# Fitting an antibody to an acidic, aromatic surface

A surface that mixes carboxylates with aromatic rings poses two problems at once. The rings favor nonpolar cover, while the acids are costly to remove from water unless they receive charged or hydrogen-bonding partners. The site studied here, on a nuclear transport factor 2 family protein from Corallococcus, had both.

Target sequence: MNDIRLTVEAFLQWWSSPKDFPAFSTRFAPGFSYRQEPDGMSDEDAVWFHEEKVPWTGLKVVEQEIAGNTASLVLEGDDPVTLLRMRASLKLMIQGAQVVSVSERIKILD

Starting antibody Fv: VH: EVQLQQSGAELVKPGASVKLSCTASGFDFILDRMHWVKQRPEQGLEWIGRISFNKLTAKYDPKFQGKATITADTSSNAAYLQLSSLTSEDTAVYFCARQRRLIDYWGQGTLVTVSS VL: DIVLTQSPASLAVSLGQRATISCRASESVSFLGIDKLHWYQQKPGQPPKLLIYRASILASGIPTRFSGSGSRTDFTLTINPVEADDVATYYCQQNVKSLYAFGGGTKLEIK

Predicted structure:
């Protein structure tokens, strides 16, 4: 059974609506890395900051590619706090049902 | 819910070392961190450092580099504070405290008394 | 390293009056619009207890006579009205980035 597609879907649910999916925190592997750019938090702090901030609205997955144990995602949405349109580029490394690493780069569109 | 139980009081001699323990329940060992805080008699709170259970890495206030060593054992749900080369300035209550987003649960404290 | 300076070091307030405690940071404790400054209450013989987080949000179970205000470098804890149960030392604490610091504390007494 291939868990990577299911794990990516679970990650997207959590990323989109973290307060509705608090159990996703158990899906980070021991020793996991999470890196937010630019000037973002890392690891545990990145997870908690993501859950602390106001989620984007109108979120769309504009690109998704799964190759081996890696998933690359591009998401776009609106930040309701700044009223800016945003893009997130995410690279996930997944082993089994757990996320081993996340690289997250945020960009303002226009 | 979260419960932090610290080891008992210590009476130690100058120059010795001591290792304090803090056992946790209700703790998420992937996303939670454990802090150690010093409070000398009639003094304020001093942050010593914290350990990440995710990577078992510790960070310290520069004042405690070389004095304090923070470790953890996820199999026993415990964090430890070792203090070396004890002097009278190390006489204090030492608290452990859980951080999820912020420090929100504290142990009862362990008194360490350094006397000759 | 961020230094937190509290004032006054101690104050005595009559029951029913307002107490105001200040915390000043040597650098901004704001990260992406979130002030990472928190207030703790420590009653004699007890461990500290979280009172207010992110400058102004009351922790669960804390009475509304406690309030916090300020941003970036200047913060205030207000107790109004002061009750006998409020005899304690109050500490501000910041966790911007990875190195933590506590203020020196403010001891509140009833006069």
């Amino acid at each position: 059974m291939n868990d990577i597609r299911l794990t990516v879907e679970a990650f997207l649910q959590w990323w989109s609506s973290p307060k509705d999916f608090p159990a996703f925190s158990t899906r980070f592997a021991p020793g996991f890395s999470y890196r937010q750019e630019p000037d973002g938090m890392s690891d545990e702090d990145a997870v908690w900051f993501h859950e602390e901030k106001v989620p984007w609205t109108g979120l769309k997955v504009v690109e998704q590619e799964i190759a081996g144990n890696t998933a690359s995602l591009v998401l776009e949405g609106d930040d309701p706090v700044t009223l800016l349109r945003m893009r997130a580029s995410l690279k996930l490394m997944i082993q089994g049902a757990q996320v081993v690493s996340v690289s997250e780069r945020i960009k303002i569109l226009d | 819910e979260v419960q932090l139980q610290q080891s008992g009081a210590e009476l130690v001699k100058p120059g010795a070392s001591v290792k304090l323990s803090c056992t946790a329940s209700g703790f998420d060992f992937i996303l939670d961190r454990m802090h150690w805080v010093k409070q000398r008699p009639e003094q304020g709170l001093e942050w010593i450092g914290r350990i990440s259970f995710n990577k078992l890495t510790a960070k310290y206030d520069p004042k405690f580099q070389g004095k304090a060593t923070i470790t953890a054992d996820t199999s026993s749900n415990a964090a430890y504070l070792q203090l070396s080369s004890l002097t009278s300035e190390d006489t204090a209550v030492y608290f452990c405290a859980r951080q999820r987003r912020l420090i929100d649960y504290w142990g009862q404290g362990t008194l360490v008394t350094v006397s000759s | 390293d961020i230094v937190l300076t509290q004032s006054p070091a101690s104050l005595a307030v009559s029951l029913g009056q307002r107490a105001t405690i200040s915390c000043r940071a040597s650098e901004s404790v704001s990260f992406l619009g979130i002030d990472k400054l928190h207030w703790y209450q420590q009653k004699p013989g007890q461990p500290p207890k979280l009172l207010i987080y992110r400058a102004s949000i009351l922790a669960s179970g804390i009475p509304t006579r406690f309030s916090g205000s300020g941003s970036r470098t200047d913060f205030t804890l207000t107790i109004n009205p002061v009750e006998a149960d409020d005899v304690a030392t109050y500490y501000c604490q910041q966790n911007v980035k990875s190195l933590y610091a506590f203020g020196g504390g403010t001891k509140l007494e009833i006069k």

Residues are numbered sequentially along each chain, not by an antibody scheme, and the binder's are marked heavy or light. All structures and outcomes were computed, and none was checked by experiment. Each round made substitutions in the baseline, the best design up to that point, and was compared with it.

## 1. Heavy Asp28Leu and Lys55Tyr

Heavy Asp28Leu with Lys55Tyr was strongly disfavored by the calculation. Heavy Asp28 had only grazed target Ser25, whereas heavy Lys55 had hydrogen-bonded to target Ser33 and formed a salt bridge with target Asp43. The variant could not be placed reliably. Losing the charge pair was a plausible cause, though neither substitution was tested alone.

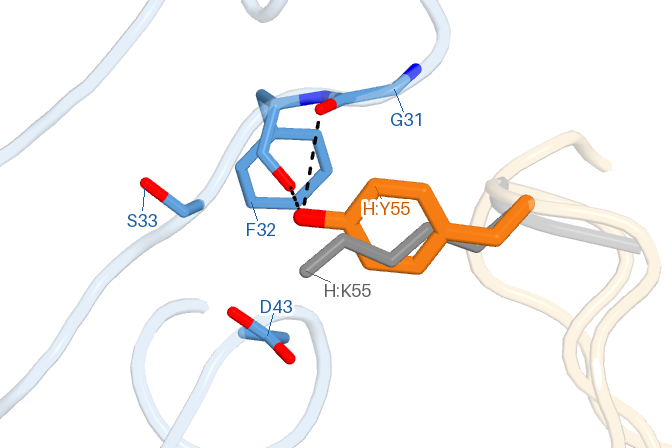
Heavy Lys55Tyr, with the old side chain in gray, the new one in orange, and target Gly31, Phe32, Ser33 and Asp43 in blue. Throughout, dashed lines are the polar contacts of just the one model drawn; the discussion ignores those that don't recur across predictions.

## 2. Heavy Asn54Arg and light Phe31Thr

With heavy Asn54Arg and light Phe31Thr, the antibody was predicted to bind far worse. Heavy Asn54 had hydrogen-bonded to the backbone of target Gly31 and Phe32, while light Phe31 had rested against target Gly40, Met41 and Phe49. No dependable structure emerged, perhaps because a close polar fit and aromatic packing were disturbed together.

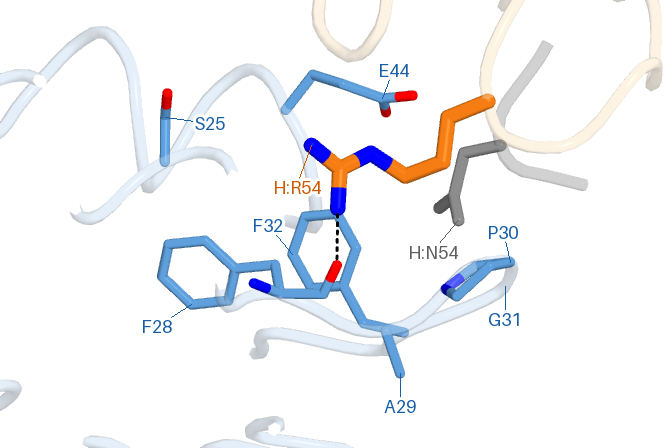
Heavy Asn54Arg beside target Pro30, Gly31, Phe32 and Glu44.

## 3. Heavy Arg33Gln and Arg101Glu

Heavy Arg33Gln and Arg101Glu sharply reduced predicted binding. The arginines had formed salt bridges with target Asp45 and Glu51, respectively. Neutralizing one charge and reversing the other probably suited this acidic surface poorly, although the variant's own contacts were uncertain.

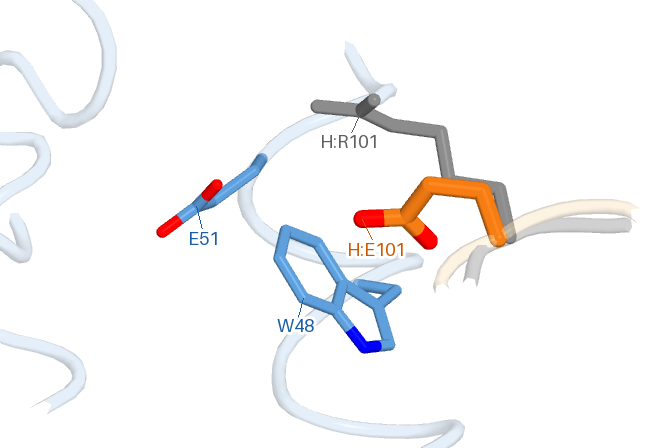
Heavy Arg101Glu, overlaid on the baseline pose, with target Trp48 and Glu51.

## 4. Heavy Leu31Ala

Heavy Leu31Ala left predicted binding essentially unchanged. Leucine had touched target Ser25, Phe32, Glu44, Val47 and Trp48, while alanine kept only the backbone hydrogen bond to Trp48. New contacts may have compensated: heavy Arg33 gained a salt bridge with target Glu44, and both it and heavy Gln99 settled against target Trp48. The baseline kept leucine.

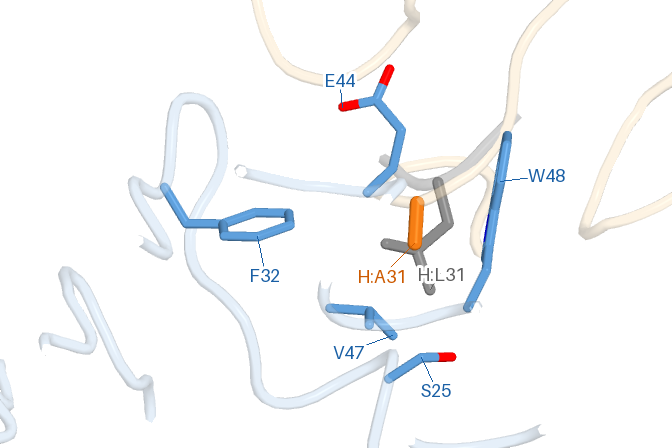
Heavy Leu31Ala among target Ser25, Phe32, Glu44, Val47 and Trp48.

## 5. Heavy Leu31Arg and Ser52Tyr

The variant carrying heavy Leu31Arg and Ser52Tyr was expected to be a much weaker binder. Heavy Ser52 had hydrogen-bonded to target Glu44. A bulky ring there, or a charge in leucine's largely nonpolar setting, could explain why no convincing complex was found.

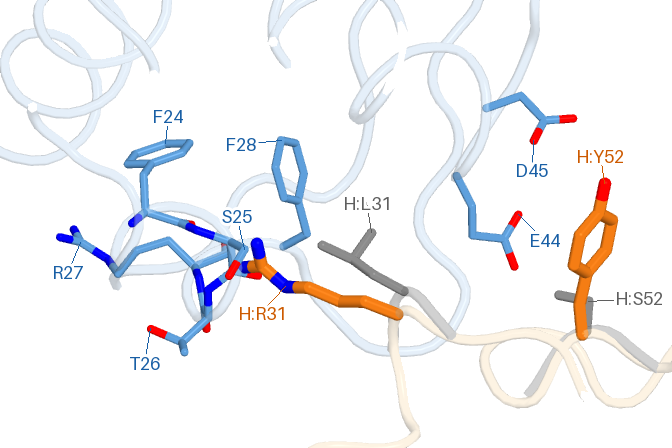
Heavy Leu31Arg and Ser52Tyr, overlaid on the baseline pose, near target Ser25, Phe28, Glu44 and Asp45.

## 6. Heavy Leu31Asp and light Phe31Asn

Pairing heavy Leu31Asp with light Phe31Asn greatly reduced predicted binding. The original side chains had covered target aromatics, including Trp48 and Phe49. Polar replacements were presumably poor partners for those rings, but the placement was too uncertain to show it.

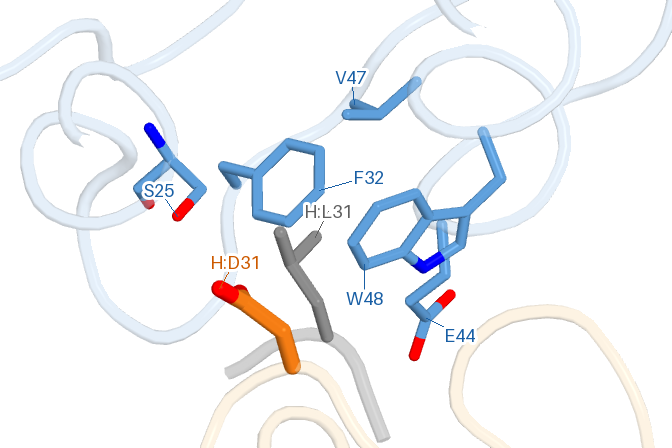
Heavy Leu31Asp, overlaid on the baseline pose, with target Phe32, Glu44, Val47 and Trp48.

## 7. Heavy Phe53Arg and Arg101Tyr

Heavy Phe53Arg plus Arg101Tyr was predicted to bind much worse, with no reliable placement. Heavy Phe53 had made no consistent target contact, while heavy Arg101 had lain against target Trp48 and paired with Glu51. Tyrosine could not supply that salt bridge, though the other substitution may also have disturbed its own loop.

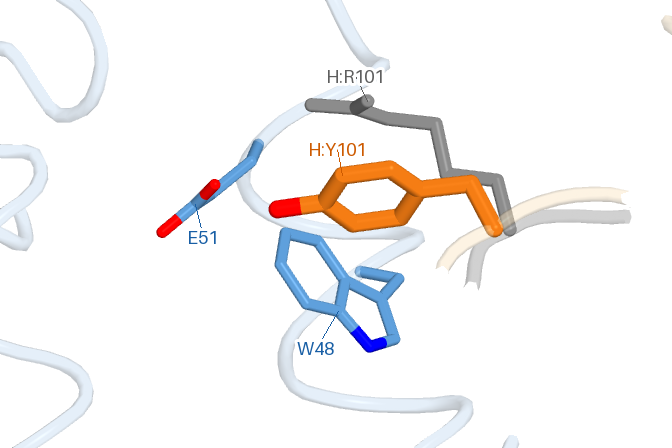
Heavy Arg101Tyr, overlaid on the baseline pose, with target Trp48 and Glu51.

## 8. Heavy Ile30Trp and light Ile34Lys

Together, heavy Ile30Trp and light Ile34Lys were heavily disfavored by the calculation. Heavy Ile30 had contacted target Pro30 and Phe32, and light Ile34 had contacted target Phe49 and Glu52. Tryptophan may have been too large, or lysine a poor cover for the ring. No trustworthy structure distinguished these possibilities.

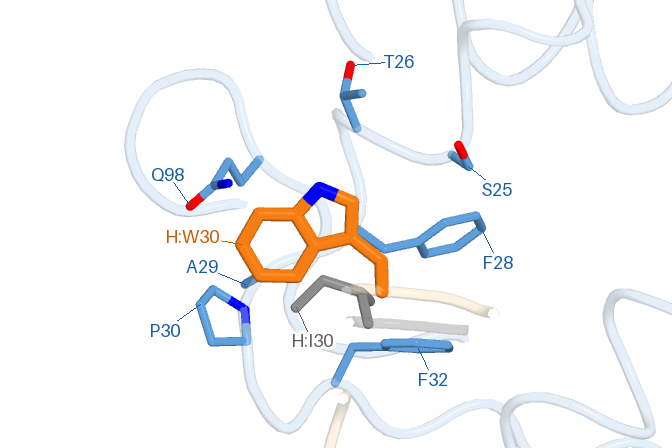
Heavy Ile30Trp near target Phe28, Pro30 and Phe32.

## 9. Heavy Leu31Asn

Heavy Leu31Asn alone was expected to give a far weaker binder, and its position on the target was unresolved. Since alanine had been tolerated, losing leucine's packing was unlikely to be the whole explanation. More probably, a polar amide was costly to bury beside target Phe32, Val47 and Trp48.

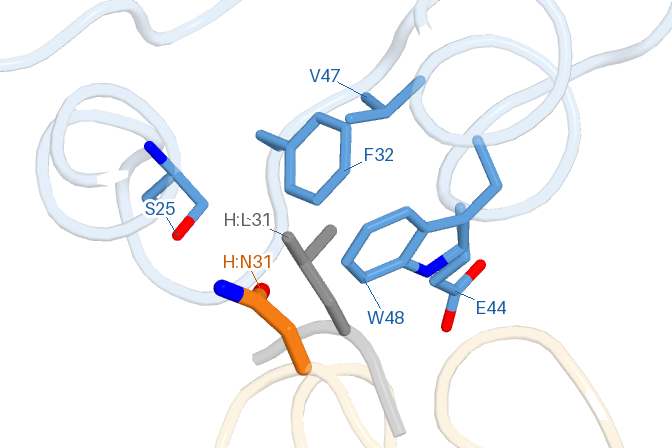
Heavy Leu31Asn, overlaid on the baseline pose, with target Phe32, Val47 and Trp48.

## 10. Heavy Leu31Tyr and Asn54Glu

After heavy Leu31Tyr and Asn54Glu, predicted binding was severely reduced. The new contacts could not be assigned. Tyrosine may have crowded leucine's space, while glutamate lacked asparagine's side-chain hydrogen-bond donor and brought negative charge near target Glu44.

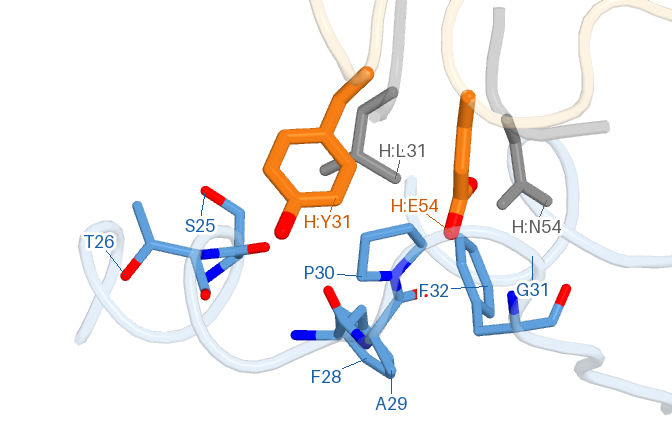
Heavy Leu31Tyr and Asn54Glu, overlaid on the baseline pose, near target Ser25, Gly31 and Phe32.

## 11. Heavy Arg100Tyr

Heavy Arg100Tyr was favored by the calculation and became the baseline. Arginine had leaned on target Trp48 without forming a salt bridge. Tyrosine kept that packing and added a hydrogen bond to target Glu51, apparently serving both ring and acid.

Elsewhere, heavy Arg33 and Gln99 gained the same contacts as in round 4, so those alone seemed an insufficient explanation. Some packing was lost, including heavy Leu31 against target Trp48 and light Lys36 against target Met41.

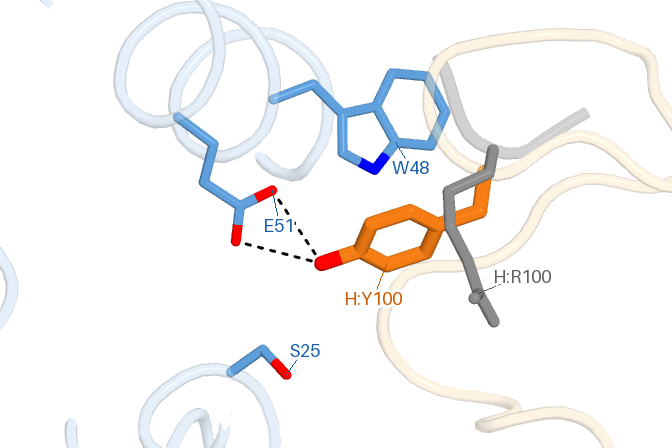
Heavy Arg100Tyr with target Ser25, Trp48 and Glu51.

## 12. Heavy Asp28Asn and Phe29Lys

Adding heavy Asp28Asn and Phe29Lys improved predicted binding, and both were carried forward. Aspartate had only brushed target Ser25 and Thr26, whereas asparagine made hydrogen bonds to Ser25, including its backbone. Heavy position 29 had no persistent target contact before or after. Light Leu32 reached target Asp39, while light Phe31 and Ile34 lost their packing against target Phe49. The amide offered the more visible explanation, but the two substitutions were never separated.

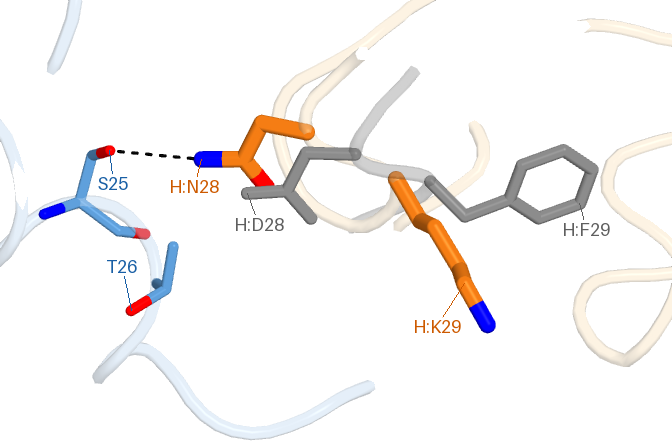
Heavy Asp28Asn and Phe29Lys with target Ser25 and Thr26.

## 13. Heavy Asn54Gln and Arg101Pro

Heavy Asn54Gln with Arg101Pro was predicted to bind far worse and yielded no credible complex. Glutamine's extra methylene may have moved the amide out of register with the backbone of target Gly31 and Phe32. Proline removed the charge that paired with target Glu51 and could also have reshaped the loop.

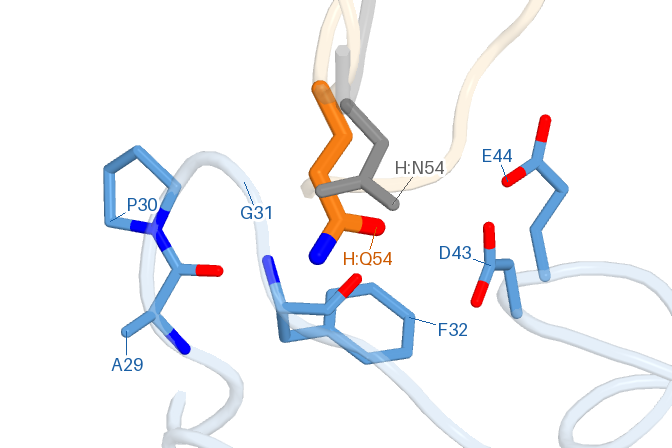
Heavy Asn54Gln, overlaid on the baseline pose, near target Pro30, Gly31 and Phe32.

## 14. Heavy Asn54Asp and Arg101Thr

The combination of heavy Asn54Asp and Arg101Thr was strongly disfavored by the calculation. Aspartate kept asparagine's shape but lacked its side-chain donor. Threonine lacked arginine's charge for target Glu51 and probably its reach to Trp48 and Glu52. With the geometry uncertain, either could have been responsible.

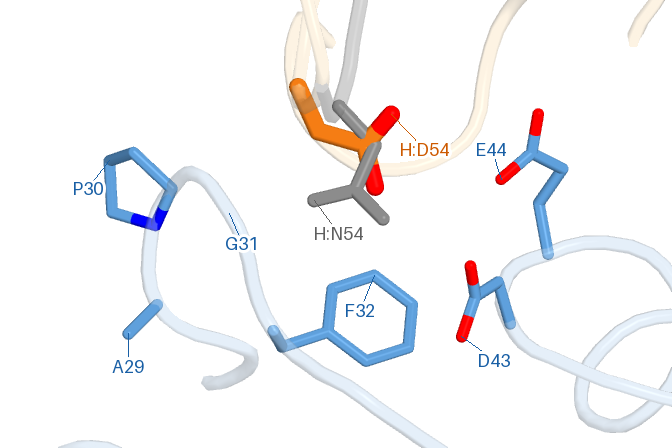
Heavy Asn54Asp, overlaid on the baseline pose, near target Gly31, Phe32, Asp43 and Glu44.

## 15. Heavy Ile30Val and Ala58Thr

With heavy Ile30Val and Ala58Thr, the design was expected to be a stronger binder, and both entered the baseline. Valine, although smaller, retained target Pro30 and Phe32 and added contact with Phe28, suggesting a closer fit. Heavy position 58 made no lasting target contact in either form, but an indirect contribution remained possible.

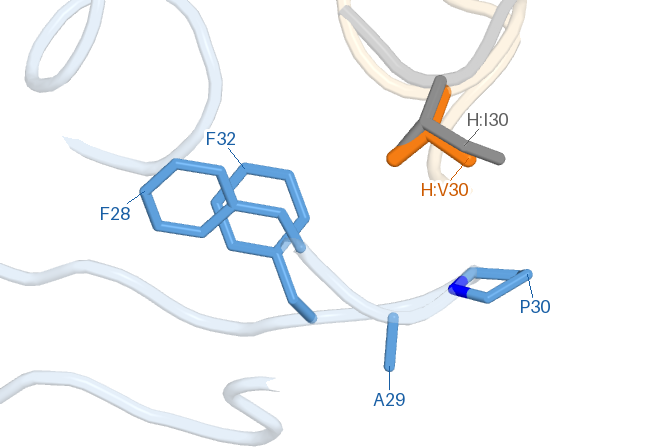
Heavy Ile30Val with target Phe28, Ala29, Pro30 and Phe32.

## 16. Heavy Asn54Ile

Heavy Asn54Ile greatly reduced predicted binding and was not kept. Isoleucine touched target Pro30 but gave up the hydrogen bonds to the backbone of target Gly31 and Phe32. Heavy Asn28 also lost its bond to the backbone of target Ser25, and heavy Lys55 traded its bond to target Ser33 for one to the Phe32 backbone. This single substitution suggested that asparagine helped align its neighbors as well.

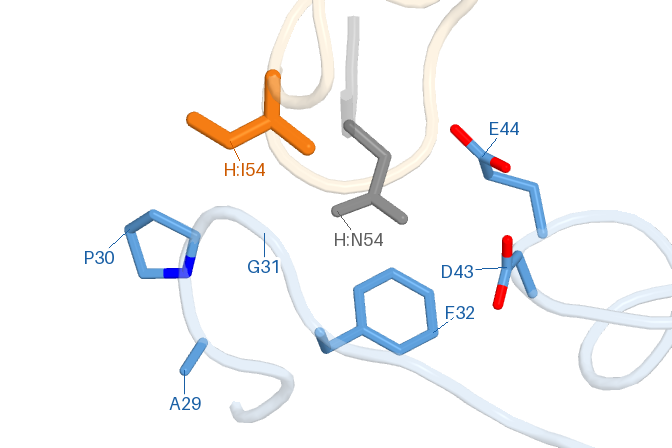
Heavy Asn54Ile near target Pro30, Gly31 and Phe32.

## The resulting design

The best design came from round 15 and carried heavy Asp28Asn, Phe29Lys, Ile30Val, Ala58Thr and Arg100Tyr. It was predicted to bind far better than the starting antibody, with a confidently modelled interface.

Final sequence: VH: EVQLQQSGAELVKPGASVKLSCTASGFNKVLDRMHWVKQRPEQGLEWIGRISFNKLTTKYDPKFQGKATITADTSSNAAYLQLSSLTSEDTAVYFCARQYRLIDYWGQGTLVTVSS VL: DIVLTQSPASLAVSLGQRATISCRASESVSFLGIDKLHWYQQKPGQPPKLLIYRASILASGIPTRFSGSGSRTDFTLTINPVEADDVATYYCQQNVKSLYAFGGGTKLEIK

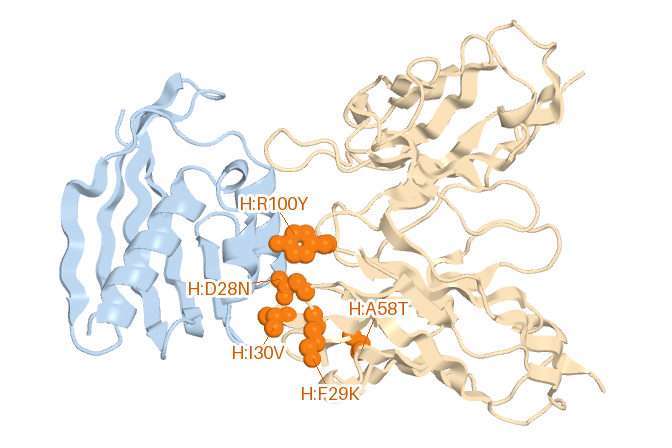
The whole final complex, with the target in pale blue, the binder in pale orange and side chains that differ from the start as orange spheres.

## What this target wants

The predictions favored short amides facing the target's backbone: heavy Asn54 at target Gly31 and Phe32 and, less certainly, heavy Asn28 at target Ser25. They favored modest nonpolar side chains beside target Phe32, with valine at heavy 30 and leucine or alanine at heavy 31. At heavy 100 they preferred tyrosine, which engaged both target Trp48 and Glu51.

The favored designs also kept heavy Arg33, Lys55 and Arg101 paired with target acids, heavy Ser52 bonded to target Glu44, and hydrophobic light Phe31, Leu32 and Ile34 around target Met41 and Phe49.

The clearest things to avoid were a polar amide at heavy 31 and a hydrophobic replacement for heavy Asn54. Removing salt bridges, putting large rings at heavy 30, 31 or 52, and making the light-chain patch polar were also disfavored, although that evidence came only from paired substitutions.